The site on dephospho-CoA kinase from Clostridia posed a problem of mixed chemistry. Hydrophobic side chains from helices and strands lay beside aspartates, glutamates and lysines, so a binder had to cover greasy surface without stranding charges. The binder here was a nanobody, numbered sequentially along its chain, as was the target. All structures and binding effects described below were computed, not measured.

Target sequence: MIVLGLTGGIASGKSTVSQMLKEKGFPIIDADMIAREILKIGEVAFNRVIESFGIQILNPEGEIDRKRLREIVFNDNEKLKTLNEITHPEILKRINEKIKIYDTKGYRLCVVDAALLIETGFYKNVDFVLLVYCDRETQLNRLMNRDGLTYEQAIRMINSQMDFEEKKKYADYIIDNSKDLENTKKQLDYIINSILSMEEMNE

Starting nanobody: DVQLVESGGGVVQPGGSLRLSCVASGYTGSIRSAGWYRQAPGKEREKVAHILSSGVATYADSAKGRFTISRDESKNTVYLQMNSLRPEDTAAYYCRATFLGSPNIYWGQGTLVTVSS

Folding the sequences together gives this model.
Amino acid sequence: MIVLGLTGGIASGKSTVSQMLKEKGFPIIDADMIAREILKIGEVAFNRVIESFGIQILNPEGEIDRKRLREIVFNDNEKLKTLNEITHPEILKRINEKIKIYDTKGYRLCVVDAALLIETGFYKNVDFVLLVYCDRETQLNRLMNRDGLTYEQAIRMINSQMDFEEKKKYADYIIDNSKDLENTKKQLDYIINSILSMEEMNE
Amino acid sequence: DVQLVESGGGVVQPGGSLRLSCVASGYTGSIRSAGWYRQAPGKEREKVAHILSSGVATYADSAKGRFTISRDESKNTVYLQMNSLRPEDTAAYYCRATFLGSPNIYWGQGTLVTVSS
């Protein structure tokens, strides 16, 4: 089974491409949803995060307050490193379990959908990296018009991420999502057909 | 350019063992994923084993408990240890790999495994 990593920058339209892949019948492993799931009560990472960060990160229901946890690690790189060392192994374990399940079910391709696929090093655990791109003007327009951000807020968000040229070094395939939906779908169809056809031996 | 070269095939009796090797050459990146496929005469090619750079391995039901895929990153080599071989394991065995920084899937030329008494 082919494991396709899907990633993209802020407002690139990664979710649009993820939905197109789902409509093609490919299973989607949502790494961002897994990152939330592994911090639920009863999980290994839940207990280890509490041991490292203390019970003050809990809400009244005894669940991890994600907003508070994000605020703590935003201002402290050592605490961010600690959180990642606790959570990344559990996220990867869950991703690999799902890969095994889908391989057993006979799927030809599955998708690992992760916003931070490159930054976390998770790209090393896929066969190919598909990077969803859009130009800066399109990013700004989406952030300002869709999300209600000011120009300055939108620019700060775009500049807070790894640069596209840096991400491009890790990508095997790139989809330009700066145009209409049909253009994006055409690029995706070409890429998927190319990947699936390469499993045949050439004469 | 990139080449995958299989070795370690041969003739063995039922219950015997073979170790297949696949050596990658002619590229600047690391193996990202690798696998072994086989094709018996008159049959479709089937997956035997697959391994990711993380070391996560998956196996066909016919291979589970008898075959082990492994990799040596320092030698750009992938192995298939085949134990408790049966006549139905008789096939041409093909190495398959993907590489970091390449959009291609690469195939070897194959090595023949014959299990007969």

## Mutant 1: I105M

Against the starting design, I105M showed superior predicted binding. In CDR3, isoleucine had packed against the target's F128, M198 and E199. Methionine kept these and reached I2, probably because its longer, unbranched chain fitted further into this largely hydrophobic patch. The binder's T58 lost its hydrogen bond to target D103, and N104 left target M198. This became the working design.

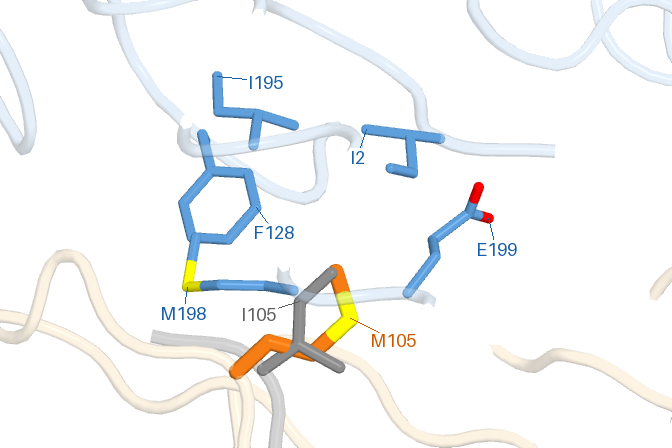
I105M near target I2, F128, I195, M198 and E199, with the old side chain gray, the new one orange and target residues blue. Here and below, any dashes link polar atoms that lie close in one sampled model; a bond that most other predictions lack is treated as absent in the text.

## Mutant 2: M105H

M105H was predicted to lose much of the affinity, and no reliable pose emerged. A rigid, polar imidazole was presumably a poor substitute for methionine against the target's I2, F128 and M198. M105 stayed.

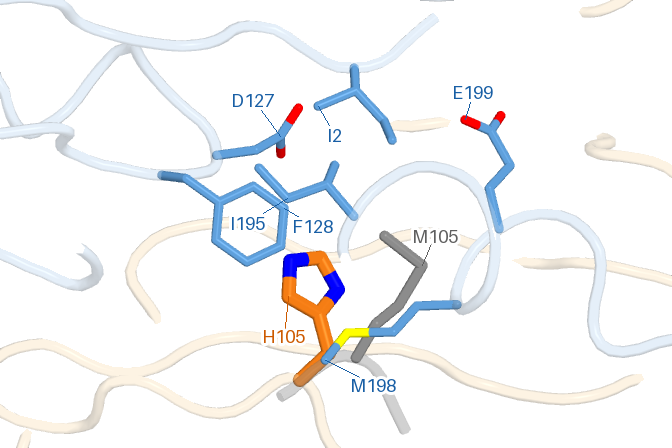
M105H near target I2, D127, F128, I195, M198 and E199.

## Mutant 3: T98D

T98D was flagged for a large predicted affinity loss and could not be placed with confidence. This CDR3 threonine had rested on the target's F128. Aspartate would bring a negative charge against that ring and near target D127, a likely penalty. T98 stayed.

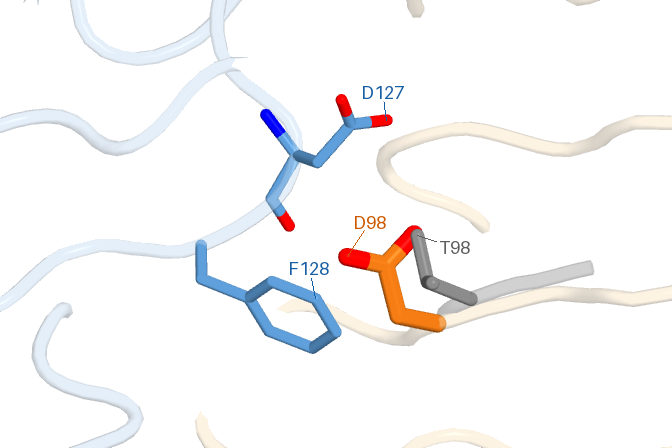
T98D near target D127 and F128.

## Mutant 4: T58N

Computationally, T58N bound less well than the working design. In CDR2, threonine had packed on the target's K100 and D103, whereas asparagine only grazed I99 and K100. A new hydrogen bond from binder R32 to the backbone of target Y170 apparently did not compensate, and the mutation was dropped.

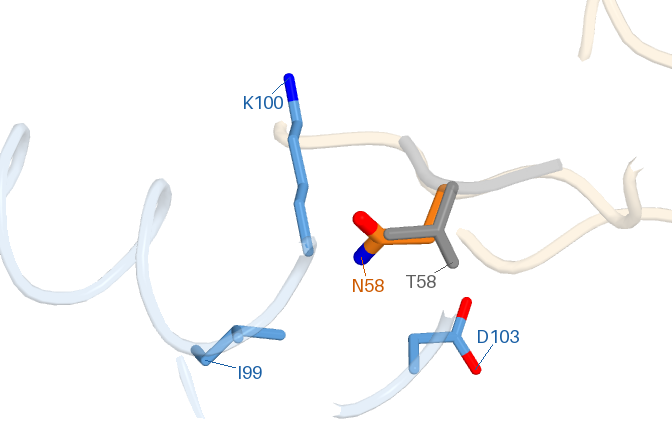
T58N near target I99, K100 and D103.

## Mutant 5: T98M

With T98M, predicted binding remained about the same. Methionine kept the contact with target F128 and added D127. Elsewhere, binder R32 bonded to the target's Y170 backbone, while T58 lost D103. Position 98 seemed to accept a larger uncharged side chain without profiting from it, so threonine was retained.

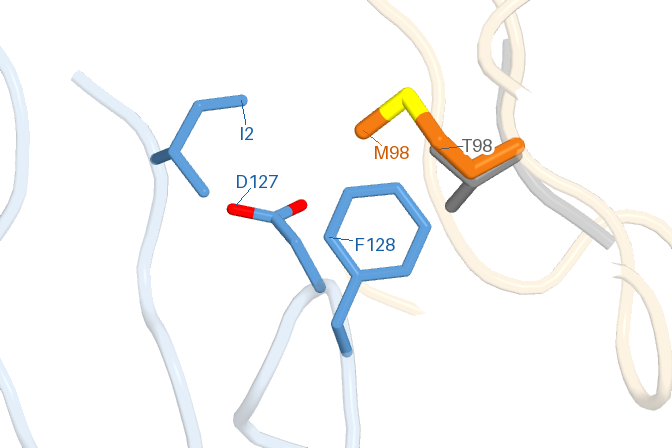
T98M near target I2, D127 and F128.

## Mutant 6: R32N

R32N proved strongly affinity-reducing in the prediction, leaving no credible pose. This CDR1 arginine had packed on target D127, hydrogen-bonded to its backbone and formed a salt bridge with D172. Short, neutral asparagine could not supply that ion pair, a plausible cause of the loss. R32 stayed.

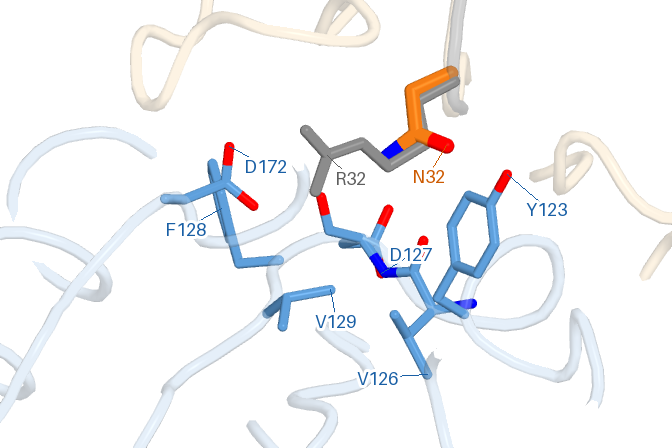
R32N, overlaid on the earlier design's pose, near target Y123, V126, D127, F128, V129 and D172.

## Mutant 7: S53G

S53G surpassed the working design in predicted binding. Removing this CDR2 side chain cost its packing on target K124 and its hydrogen bond to that residue's backbone, but the backbone-to-backbone bond survived. Binder R45 gained a hydrogen bond to target N202, and W107 left M201. These contacts did not clearly explain the gain. G53 was carried forward.

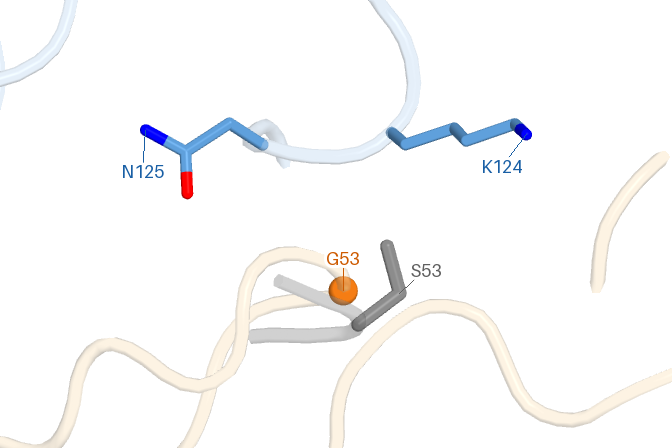
S53G near target K124 and N125.

## Mutant 8: R32Y

R32Y was expected to cost a great deal of affinity, and its pose was unresolved. Tyrosine offered length and a hydroxyl, but no charge to pair with the target's D172. As with asparagine, the missing cation was the simplest explanation. Arginine was kept.

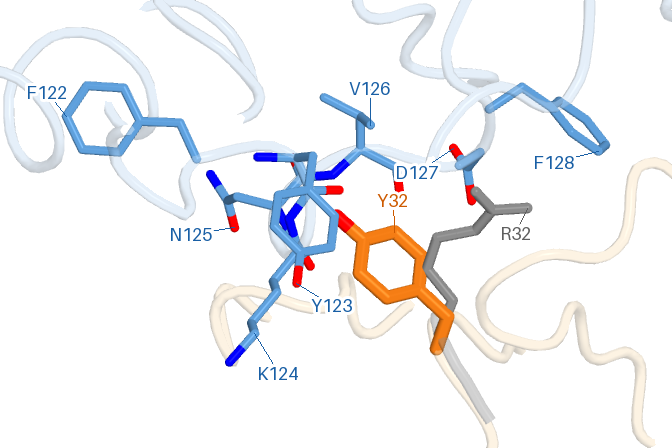
R32Y, overlaid on the earlier design's pose, near target F122, Y123, K124, N125, V126, D127 and F128.

## Mutant 9: V56F

For V56F, the calculation pointed to a large affinity gain. In CDR2, valine had touched only the target's N96, while phenylalanine extended along that helix to I99. The added hydrophobic contact probably outweighed the loss of binder T58's packing on target K100 and D103, and of R45's bond to N202. F56 joined the working design.

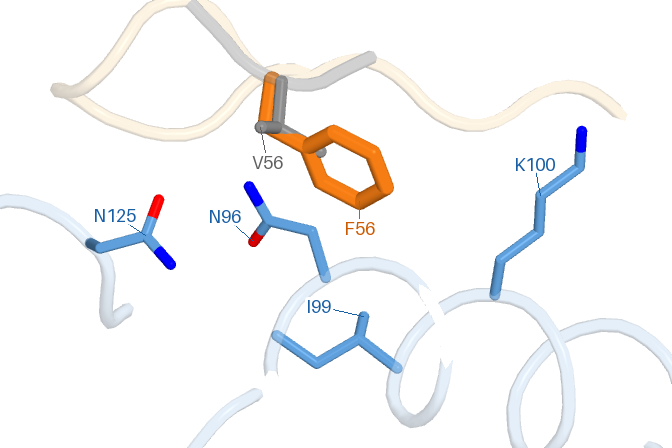
V56F near target N96, I99, K100 and N125.

## Mutant 10: R32K/G53R

In the model, R32K/G53R bound more favorably than the working design. K32 lost arginine's packing on target D127 but preserved both the hydrogen bond to its backbone and the D172 salt bridge. R53 kept the backbone bond with target K124 and packed against it, despite bringing like charges together. Neither mutation was tested alone, so the credit could not be divided. Both were carried forward.

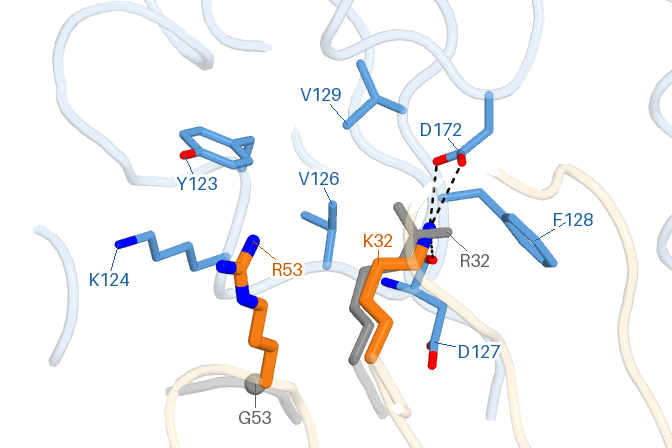
R32K/G53R near target Y123, K124, V126, D127, F128, V129 and D172.

## Mutant 11: P103Y

P103Y weakened the predicted interaction. Tyrosine retained this CDR3 residue's packing and backbone hydrogen bond with target Y173, but lost the contact with D172. Binder N104 regained target M198, while W107 lost E199. Proline's ring may also have held the loop in a useful shape, and it was retained.

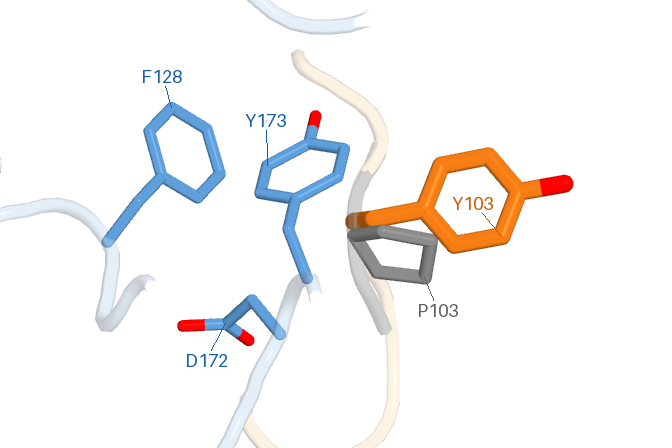
P103Y near target F128, D172 and Y173.

## Mutant 12: F56I

F56I was strongly affinity-reducing by prediction. Phenylalanine by then covered the target's N96, I99 and K100, but isoleucine reached only N96, as valine had. Nearby, binder L52 lost its packing on target V3, and S54 on N125. Hydrophobicity without the ring's reach seemed insufficient, so F56 stayed.

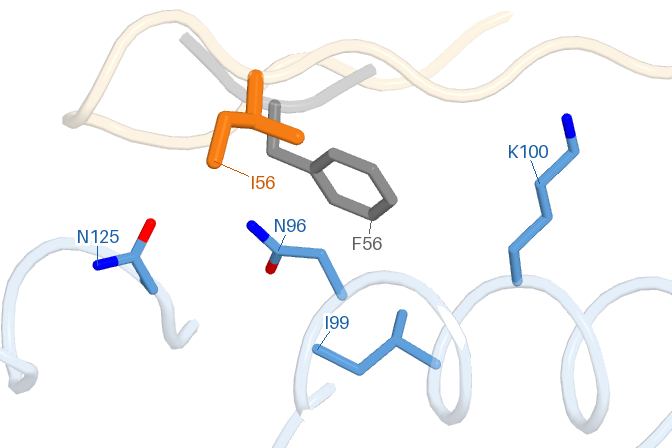
F56I near target N96, I99, K100 and N125.

## Mutant 13: R53E

R53E was essentially indistinguishable from the working design in computed binding. Glutamate removed the like-charge pairing with target K124 while keeping the packing and backbone bond. That charge reversal mattered so little suggested the main chain was the important part here. R53 remained.

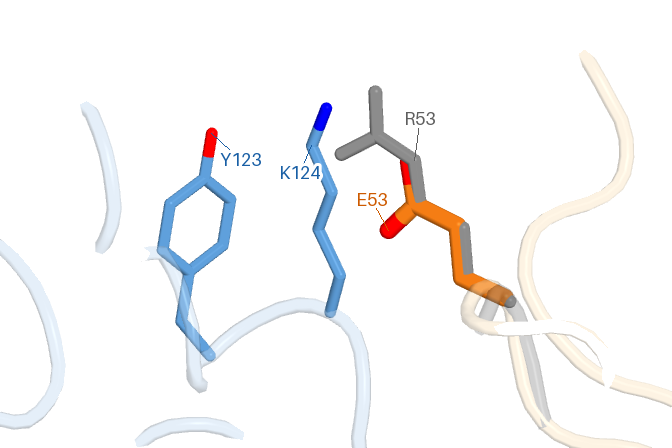
R53E near target Y123 and K124.

## Mutant 14: L52K

L52K was predicted to lose affinity heavily, with no dependable pose. This CDR2 leucine had nestled against the target's V3, N125 and V126. Lysine would probably have buried a charge beside the valines with no partner for it. L52 stayed.

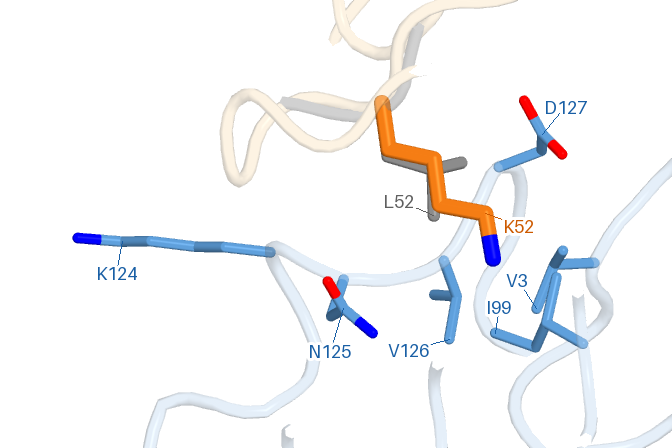
L52K, overlaid on the earlier design's pose, near target V3, I99, K124, N125, V126 and D127.

## Mutant 15: S54Y

S54Y also signalled a large loss of predicted affinity, and its placement was uncertain. This CDR2 serine had packed on and hydrogen-bonded to target N125, while its backbone paired with that of K124. Tyrosine was probably too bulky for so close an approach, and serine was kept.

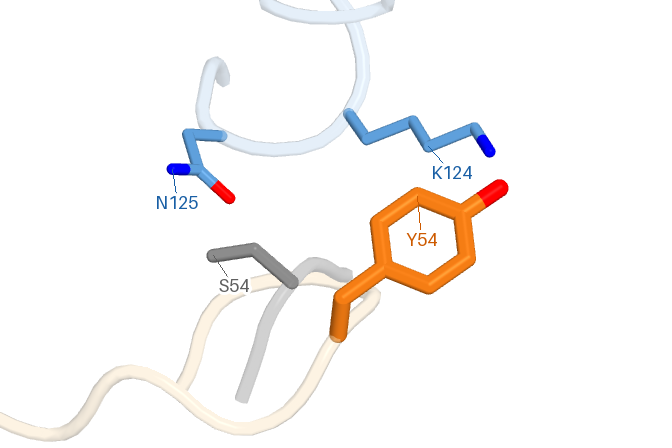
S54Y near target K124 and N125.

## Mutant 16: F56W

Computationally, F56W bound far less well than the working design. Tryptophan touched the target's N96 but lost I99 and K100. Binder L52 left target V3, S54 shifted its packing from N125 to K124, and R53's charge no longer lay close to K124. The larger ring apparently fitted poorly and disturbed CDR2, so F56 stayed.

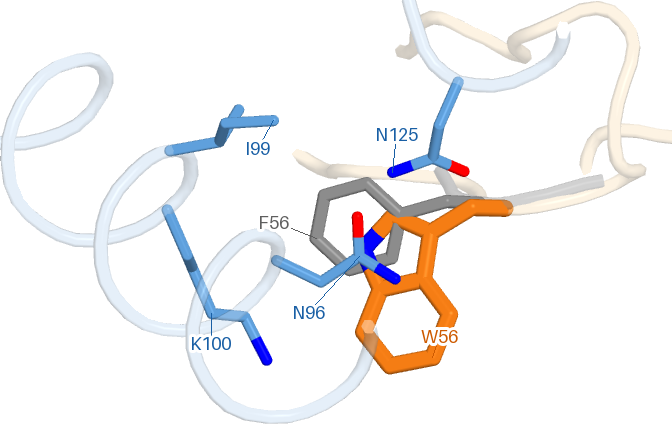
F56W near target N96, I99, K100 and N125.

## The final design

The best design was mutant 10, carrying R32K/S53R/V56F/I105M relative to the start. Its predicted binding was far better than the starting nanobody's, and its interface was modelled with confidence.

Final nanobody: DVQLVESGGGVVQPGGSLRLSCVASGYTGSIKSAGWYRQAPGKEREKVAHILRSGFATYADSAKGRFTISRDESKNTVYLQMNSLRPEDTAAYYCRATFLGSPNMYWGQGTLVTVSS

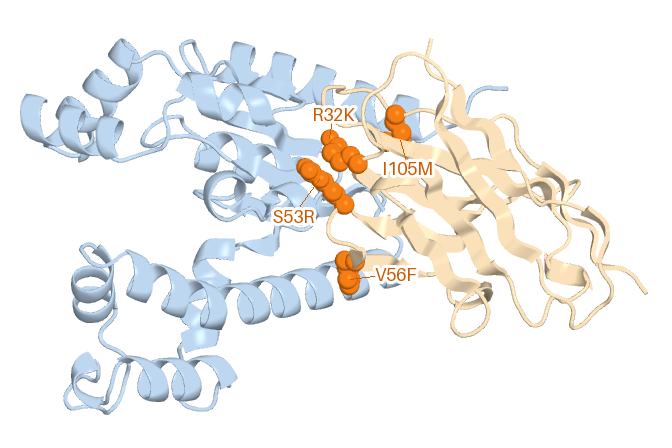
The final complex, with the target pale blue, the binder pale orange and side chains that differ from the start as orange spheres.

## What the target wanted

The predictions favored well-fitted hydrophobic side chains at three binder positions: methionine at 105 against target I2, F128 and M198, leucine at 52 against V3 and V126, and phenylalanine at 56 against N96, I99 and K100. Shape mattered at 56, where valine, isoleucine and tryptophan all fell well short.

They also favored a long cation, lysine or arginine, at binder position 32 to pair with target D172, a small serine at 54 against N125, and proline at 103 against D172 and Y173. Position 98 accepted uncharged threonine or methionine on target F128, and position 53 tolerated varied side chains while its backbone bonded to K124. Binder S33 and H50 bonded to target D127, K47 paired with D103, and W107 engaged M198, E199 and M201, though none of these was varied.

The changes to avoid, by these predictions, were charge or polarity at hydrophobic contacts (L52K, T98D, M105H), a neutral residue at 32, bulk at 54 and, less severely, asparagine at 58 or tyrosine at 103.